# A minibinder interface on ribosomal protein L19

Target, 50S ribosomal protein L19 from Lactococcus: MTQITIKNLITIDQQTETIHQTFSGDYYQKNQSHFLVYQNELAEKVVMKYDHEMLTITRFSTPSTLIKLHPKVSTQAVITTPVGQQVFDVKTKKHEMIPEGFKTDYEFFQGDTKIAQYALSVRFEEE

Starting minibinder, 84 residues: SEEELRKLLRLILKQSVFKNNKEDIEEAFQLLVDFYIENGLEINPVDDEDSLFAKEFKELKKEVDELEKEKKKKKKGKDDDDDN

The site lies mostly on the target's strands. Binder helix 1 meets a hydrophobic patch around the target's I12, F88, F108 and I115. Helix 2 and the following loop rest against target residues T81 to Q86, while helix 3 crosses the target's Y28, F35, V47 and F60, with salt bridges alongside.

All structures and outcomes here come from computer prediction, and none is an experimental measurement. Substitutions are always in the binder, and each variant is compared with the parent sequence, the best design up to that point.

## Helix 2 and the target's V83 loop

Y36R replaces a helix 2 tyrosine that lies against the target's V83 and hydrogen-bonds to its Q86. The variant is predicted to bind worse and is set aside. The model cannot place it reliably, so there are no new contacts to interpret, but a flexible, charged arginine is probably a poor substitute for a ring covering valine.

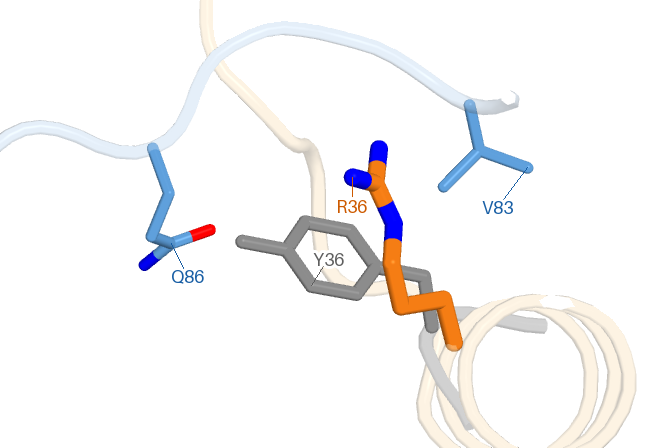
Y36R near the target's V83 and Q86, with the old side chain in gray, the new one in orange and target residues in blue. Throughout, dashed lines are the polar contacts of just the one model drawn; a bond that most other predictions lack is treated as absent in the text.

Y36L/I43M changes the same tyrosine along with a loop isoleucine that also touches the target's V83. The modelled interface deteriorates, and the starting design remains the parent. Binder L36 still meets V83 but cannot hydrogen-bond to Q86, while M43 spreads over the target's V83, G84 and Q86. Backbone hydrogen bonds from binder N44 to target V83 and from binder L52 to target Q85 also disappear. The added nonpolar contact apparently fails to make up for these losses.

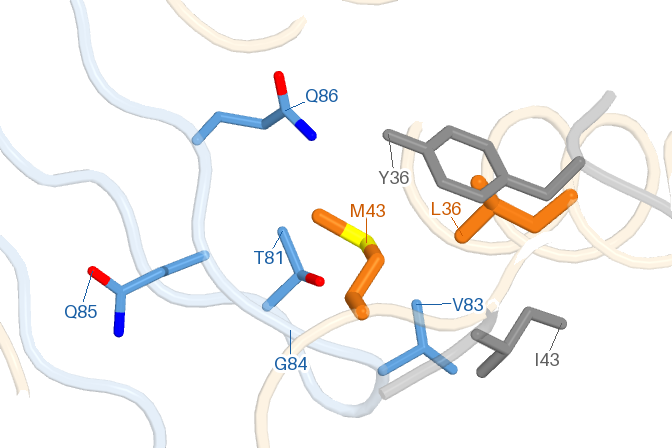
Y36L/I43M by the target's T81 and V83 to Q86, with the old binder laid onto the new pose.

## Helix 3 and contacts across the site

L5Y/L60T alters a helix 1 leucine that only grazes the target's Q110 and a helix 3 leucine lying on its V47, T58 and F60. The pair is expected to enhance affinity and becomes the parent sequence. Binder Y5 hydrogen-bonds to the target's Q86, and binder L9 gains contact with Q110. The smaller T60 keeps the target's V47 and F60 but gives up T58. Tyrosine's reach and hydroxyl offer a plausible explanation, though neither substitution is tested alone.

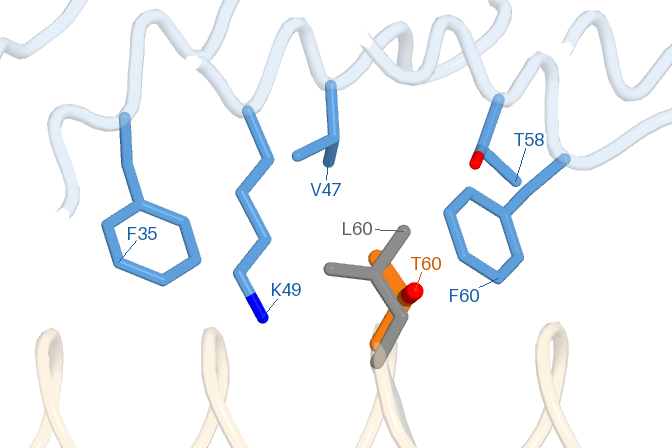
L60T among the target's F35, V47, K49, T58 and F60.

F57Y adds a hydroxyl to a helix 3 ring that sits among the target's T58, F60, S64, T65 and L66. Predicted binding is about the same, so the parent stays. The tyrosine retains only T58 and S64 and makes no new hydrogen bond, suggesting some latitude in how a ring fits here.

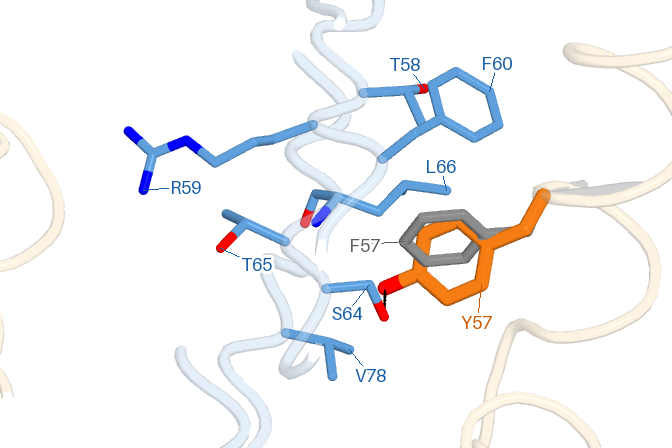
F57Y beside the target's T58, F60, S64, T65 and L66.

In F29A/K71N, the original helix 2 phenylalanine covers the target's P63, T81 and P82, and the helix 3 lysine pairs with its D26 while leaning on Y28. This variant is expected to reduce affinity and is not kept. Alanine reaches only P82, and asparagine keeps Y28 without the salt bridge. Binder L9 also leaves the target's Q110, although binder K14 gains a salt bridge to its E17. Lost nonpolar bulk, lost charge pairing or both could be responsible.

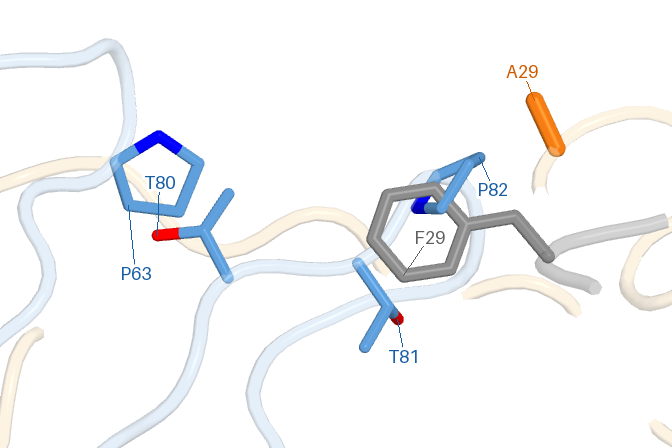
F29A next to the target's P63, T80, T81 and P82.

F57W/E63D enlarges the ring in the target's T58/F60/L66 patch and shortens a glutamate that touches its F35 and pairs with K49. The modelled interface is neither better nor worse, and the parent is retained. Tryptophan contacts the target's T58, F60 and S64, while aspartate stays on F35 and pairs with K30 instead. With a lysine available in either direction, the acid seems able to switch partners.

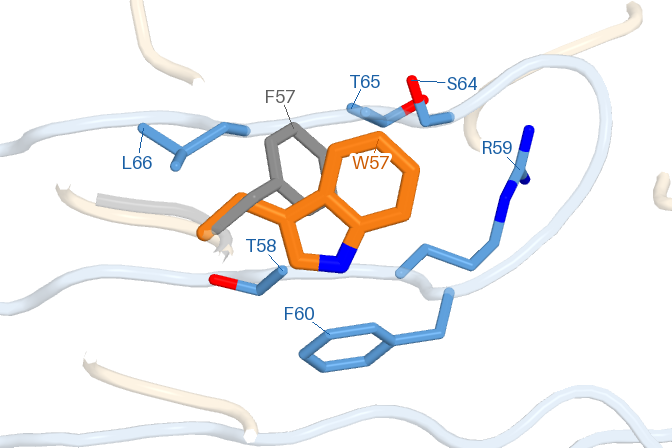
F57W with the target's T58, F60, S64, T65 and L66.

I43W/K71M replaces the loop isoleucine on the target's V83 and the lysine at its D26 and Y28. The variant is predicted to bind much worse and is dropped. No dependable placement emerges, so contacts cannot explain the result. Tryptophan may crowd the V83 loop, and methionine cannot form a salt bridge, but their effects cannot be separated.

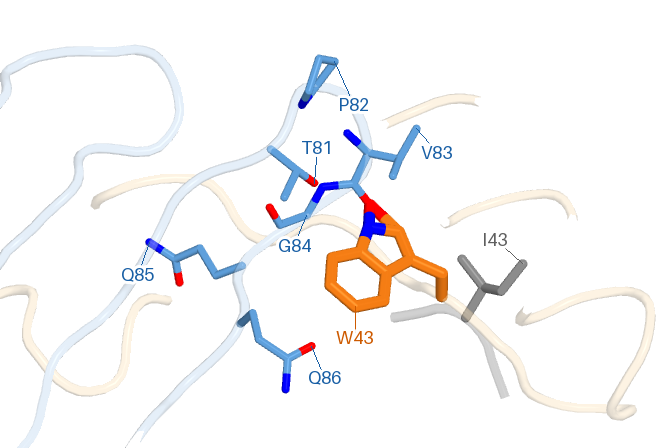
I43W alongside the target's T81 to Q86.

## Helix 1 and the flanking loops

R10I/E63D exchanges a helix 1 arginine resting on the target's I12 and again shortens the glutamate at its F35 and K49. Expected affinity hardly moves, leaving the parent in place. The new isoleucine meets the target's D13 and I115, and binder D63 again pairs with K30. Binder R6, F18 and L32 gain contacts, while binder K19 loses a salt bridge to target E17 and binder N20 a hydrogen bond to target R59. These shifts may roughly cancel.

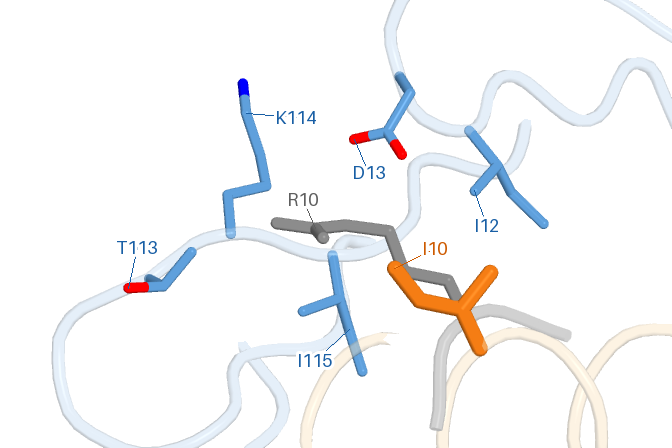
R10I near the target's I12, D13, T113 and I115.

V17F/N20K changes a helix 1 valine that just brushes the target's R59 and a loop asparagine that touches its L42 and hydrogen-bonds to R59. The modelled interface improves, and both substitutions join the parent sequence. Binder F17 reaches the target's I67 and Y118, and binder F18 gains contact with its I12, Q15 and E17. The new lysine lies along the target's E41 and L42, though close to the like charge of R59. Filling hydrophobic space with a ring is the likelier benefit, but the pair does not establish that.

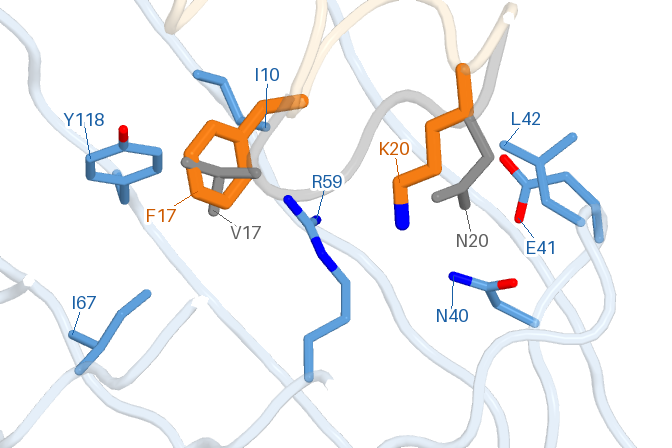
V17F/N20K among the target's E41, L42, R59, I67 and Y118.

R6L/E63Q removes an arginine that hydrogen-bonds to the target's Q110 and T113, and neutralizes the glutamate at its F35 and K49. The variant is predicted to bind about as well as the parent and is not adopted. Leucine touches Q110, glutamine keeps F35 and hydrogen-bonds to K49, and binder F17 gains the target's F108. Neither charge appears essential, perhaps because exposed polar contacts compete with water.

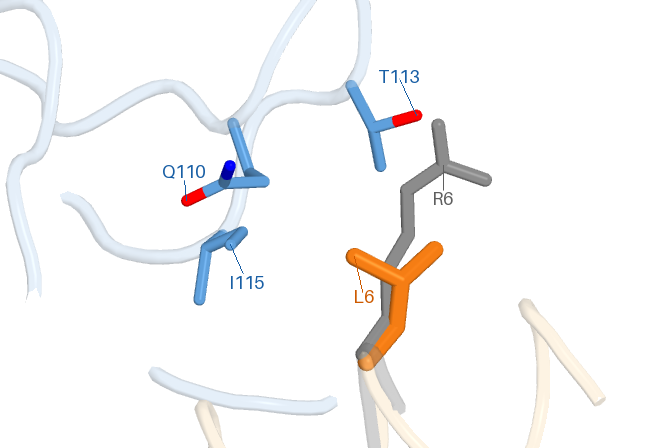
R6L beside the target's Q110, T113 and I115.

E42P puts proline in place of a loop glutamate with no consistent target partner. It leaves the modelled interface essentially level, and the parent stands. Proline only skims the target's V83, probably too lightly to matter.

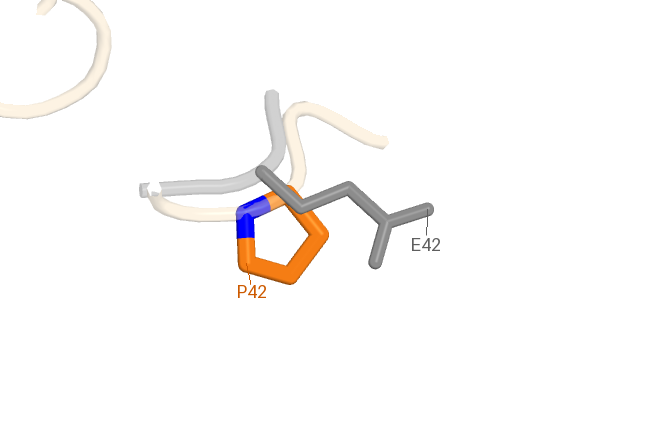
E42P, with no target residue close enough to be drawn.

S16L replaces a helix 1 serine whose backbone hydrogen-bonds to the target's R59. On its own, this substitution is expected to enhance affinity, and it is carried forward. Leucine settles against the target's I79, and the hydrogen bond is no longer seen. Covering an isoleucine with a larger nonpolar side chain appears to be worth more than that polar contact.

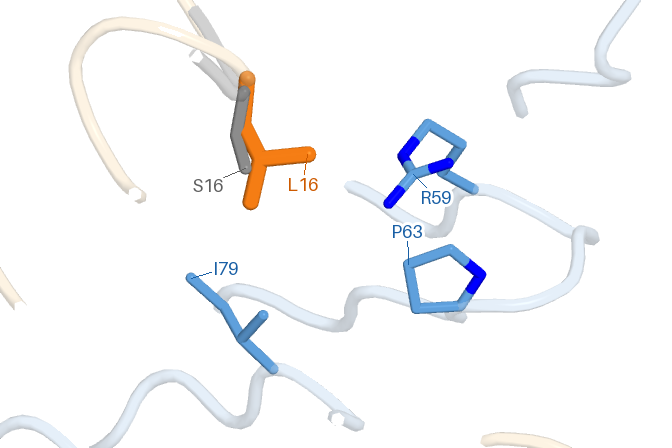
S16L near the target's R59, P63 and I79.

## Aromatic contacts on the target's strands

K19Y/F57I changes a lysine that now lacks a regular partner and the ring lying on the target's T58, F60, S64 and L66. The pair is predicted to bind worse, so the parent is unchanged. Binder Y19 hydrogen-bonds to the target's Q15, and binder K20 trades the neighbourhood of L42 and R59 for bonds to the target's Q21 and E41. Binder I57 keeps T58, F60 and L66 but misses S64. Since tyrosine and tryptophan are tolerated at 57, losing the ring may be the cost, although K19Y could also contribute.

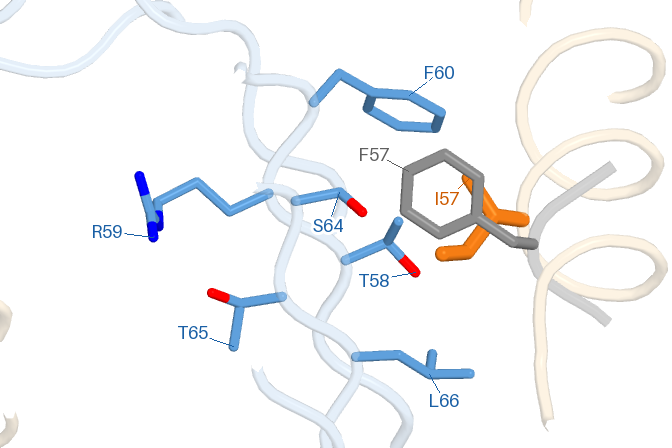
F57I among the target's T58, F60, S64 and L66.

F17L/Y36M replaces the ring on the target's I67 and Y118 together with the tyrosine at its V83 and Q86. The modelled interface deteriorates sharply, and the variant is discarded. Binder L17 shifts to the target's I10 and I19, while M36 has no lasting contact. Binder R10 and K14 lose contacts, and binder N44 gains hydrogen bonds to the target's Q85 backbone. Removing rings from two separate patches probably unsettles the overall fit, with the share of each unknown.

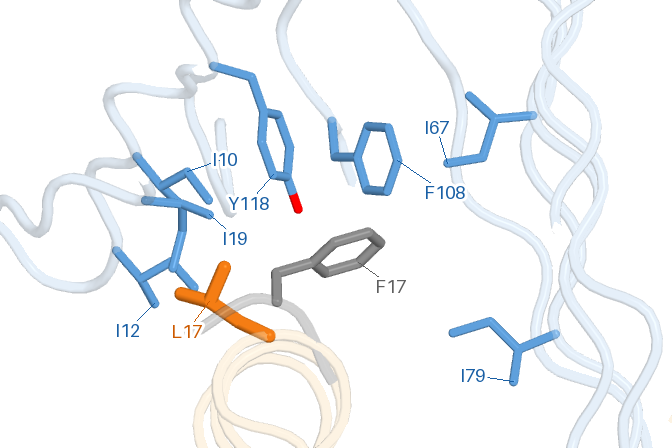
F17L amid the target's I10, I19, I67, F108 and Y118.

F18I/F53G replaces a helix 1 phenylalanine on the target's I10, I12, Q15 and E17 and a loop phenylalanine on its L66, K68, Q76 and V78. This combination is predicted to bind better and becomes the parent sequence. Isoleucine keeps the target's I10 and E17, while glycine scarcely reaches L66. Binder R10 and K20 form salt bridges with the target's D13 and E41 respectively, though binder K14 loses a hydrogen bond to its Q15. The contacts do not clearly explain why shedding so much bulk helps; glycine may let the loop relax.

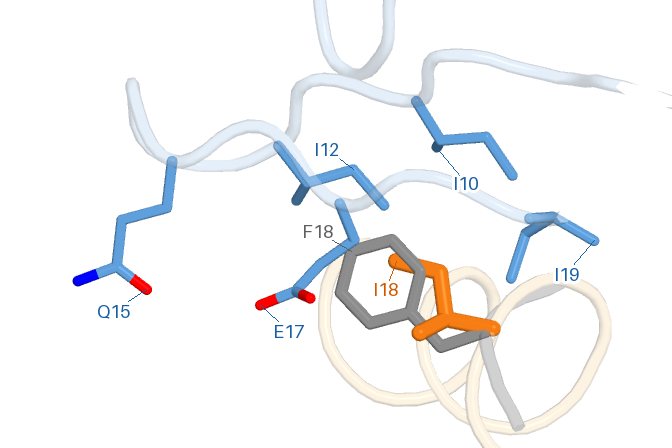
F18I by the target's I10, I12, Q15, E17 and I19.

## The rim and the target's P63 region

K7R swaps a helix 1 lysine that has no persistent contact with the target. Expected affinity is essentially unchanged, and the parent is kept. Arginine finds no partner either, consistent with a position facing solvent.

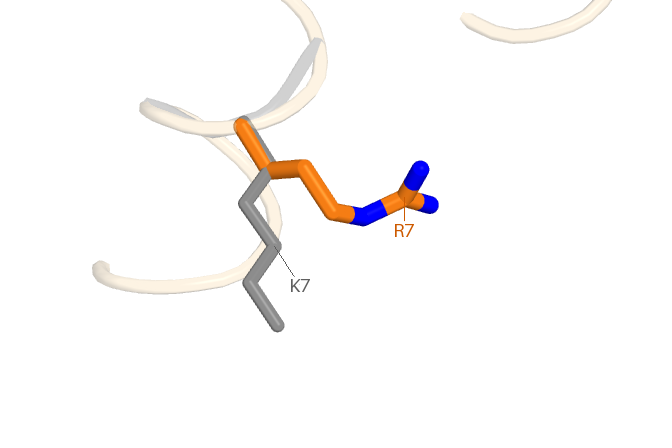
K7R, with no target residue near enough to show.

K22R makes the same exchange in helix 2, where the lysine lightly touches the target's L42. The modelled interface holds steady, so the substitution is not taken up. Arginine hydrogen-bonds to the L42 backbone, but such a peripheral bond probably gains little over hydration.

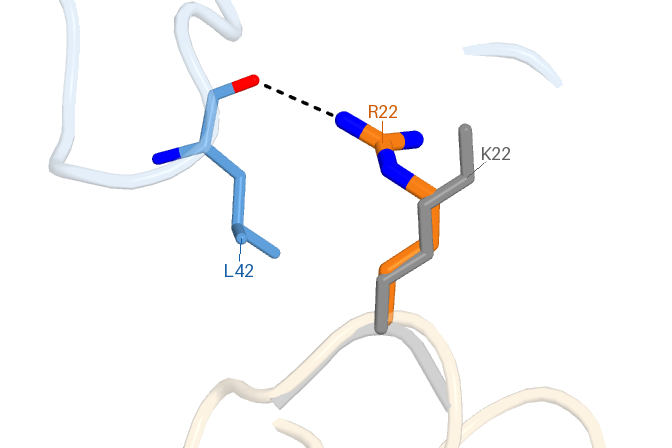
K22R next to the target's L42.

F29L/F57Y alters the ring on the target's P63, T81 and P82 and the ring on its T58, F60, S64 and L66. Predicted binding matches the parent, which stays. Leucine preserves the contacts at 29, suggesting that it supplies enough nonpolar bulk, while tyrosine gives up L66. Binder L52 gains the target's V87, and binder E56 lies less closely against its K68.

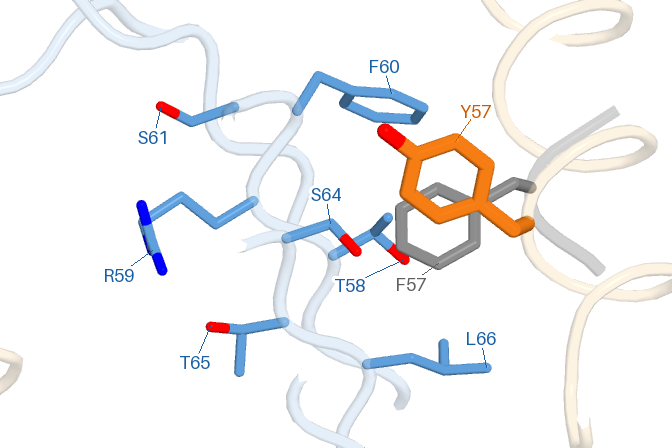
F57Y near the target's T58, F60, S64 and L66.

F29L/D48P pairs the same change at the target's P63, T81 and P82 with replacement of a loop aspartate that now has no stable partner. No appreciable change in affinity is expected, and the parent is again retained. Leucine covers the same target residues, while proline stays clear of the target. The patch seems to accept an aliphatic side chain as readily as a ring.

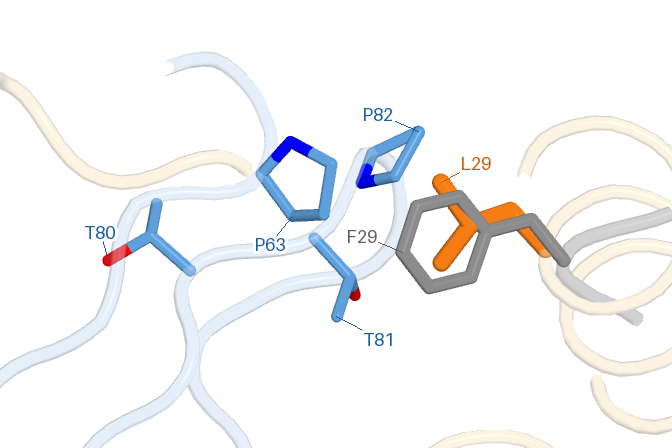
F29L against the target's P63, T80, T81 and P82.

## The whole interface

The best design carries L5Y/S16L/V17F/F18I/N20K/F53G/L60T. Its interface is modelled with confidence, and it is predicted to bind far better than the starting design.

Final sequence: SEEEYRKLLRLILKQLFIKKNKEDIEEAFQLLVDFYIENGLEINPVDDEDSLGAKEFKETKKEVDELEKEKKKKKKGKDDDDDN

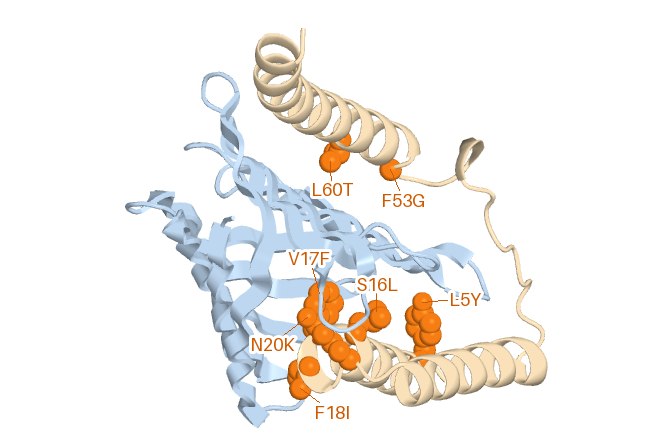
The final complex, with the target in pale blue, the binder in pale orange and side chains that differ from the start as orange spheres.

The predictions favor nonpolar coverage along helix 1: binder L9 and L13 around the target's F88, leucine at 16 against its I79, and phenylalanine at 17 against its I67, F108 and Y118. Only S16L is shown to help by itself. At the target's V83 and Q86, they favor keeping binder Y36 and I43, the nearby backbone hydrogen bonds from N44 and L52, and a tyrosine at 5.

Binder position 29 appears to need a sizeable hydrophobe, either phenylalanine or leucine, and 57 accepts each aromatic tried. Along helix 3, the predictions favor keeping binder K71 opposite the target's D26, while 63 tolerates glutamate, aspartate or glutamine. Bulk is not needed everywhere, since the best design has smaller side chains at 18, 53 and 60.

The changes to avoid are replacing binder Y36 and, more tentatively because they are tested only in pairs, removing the ring at 17 or 57, cutting 29 down to alanine, enlarging I43 or neutralizing K71. Substitutions at the rim, at binder positions 7, 22, 42 and 48, offer little predicted gain.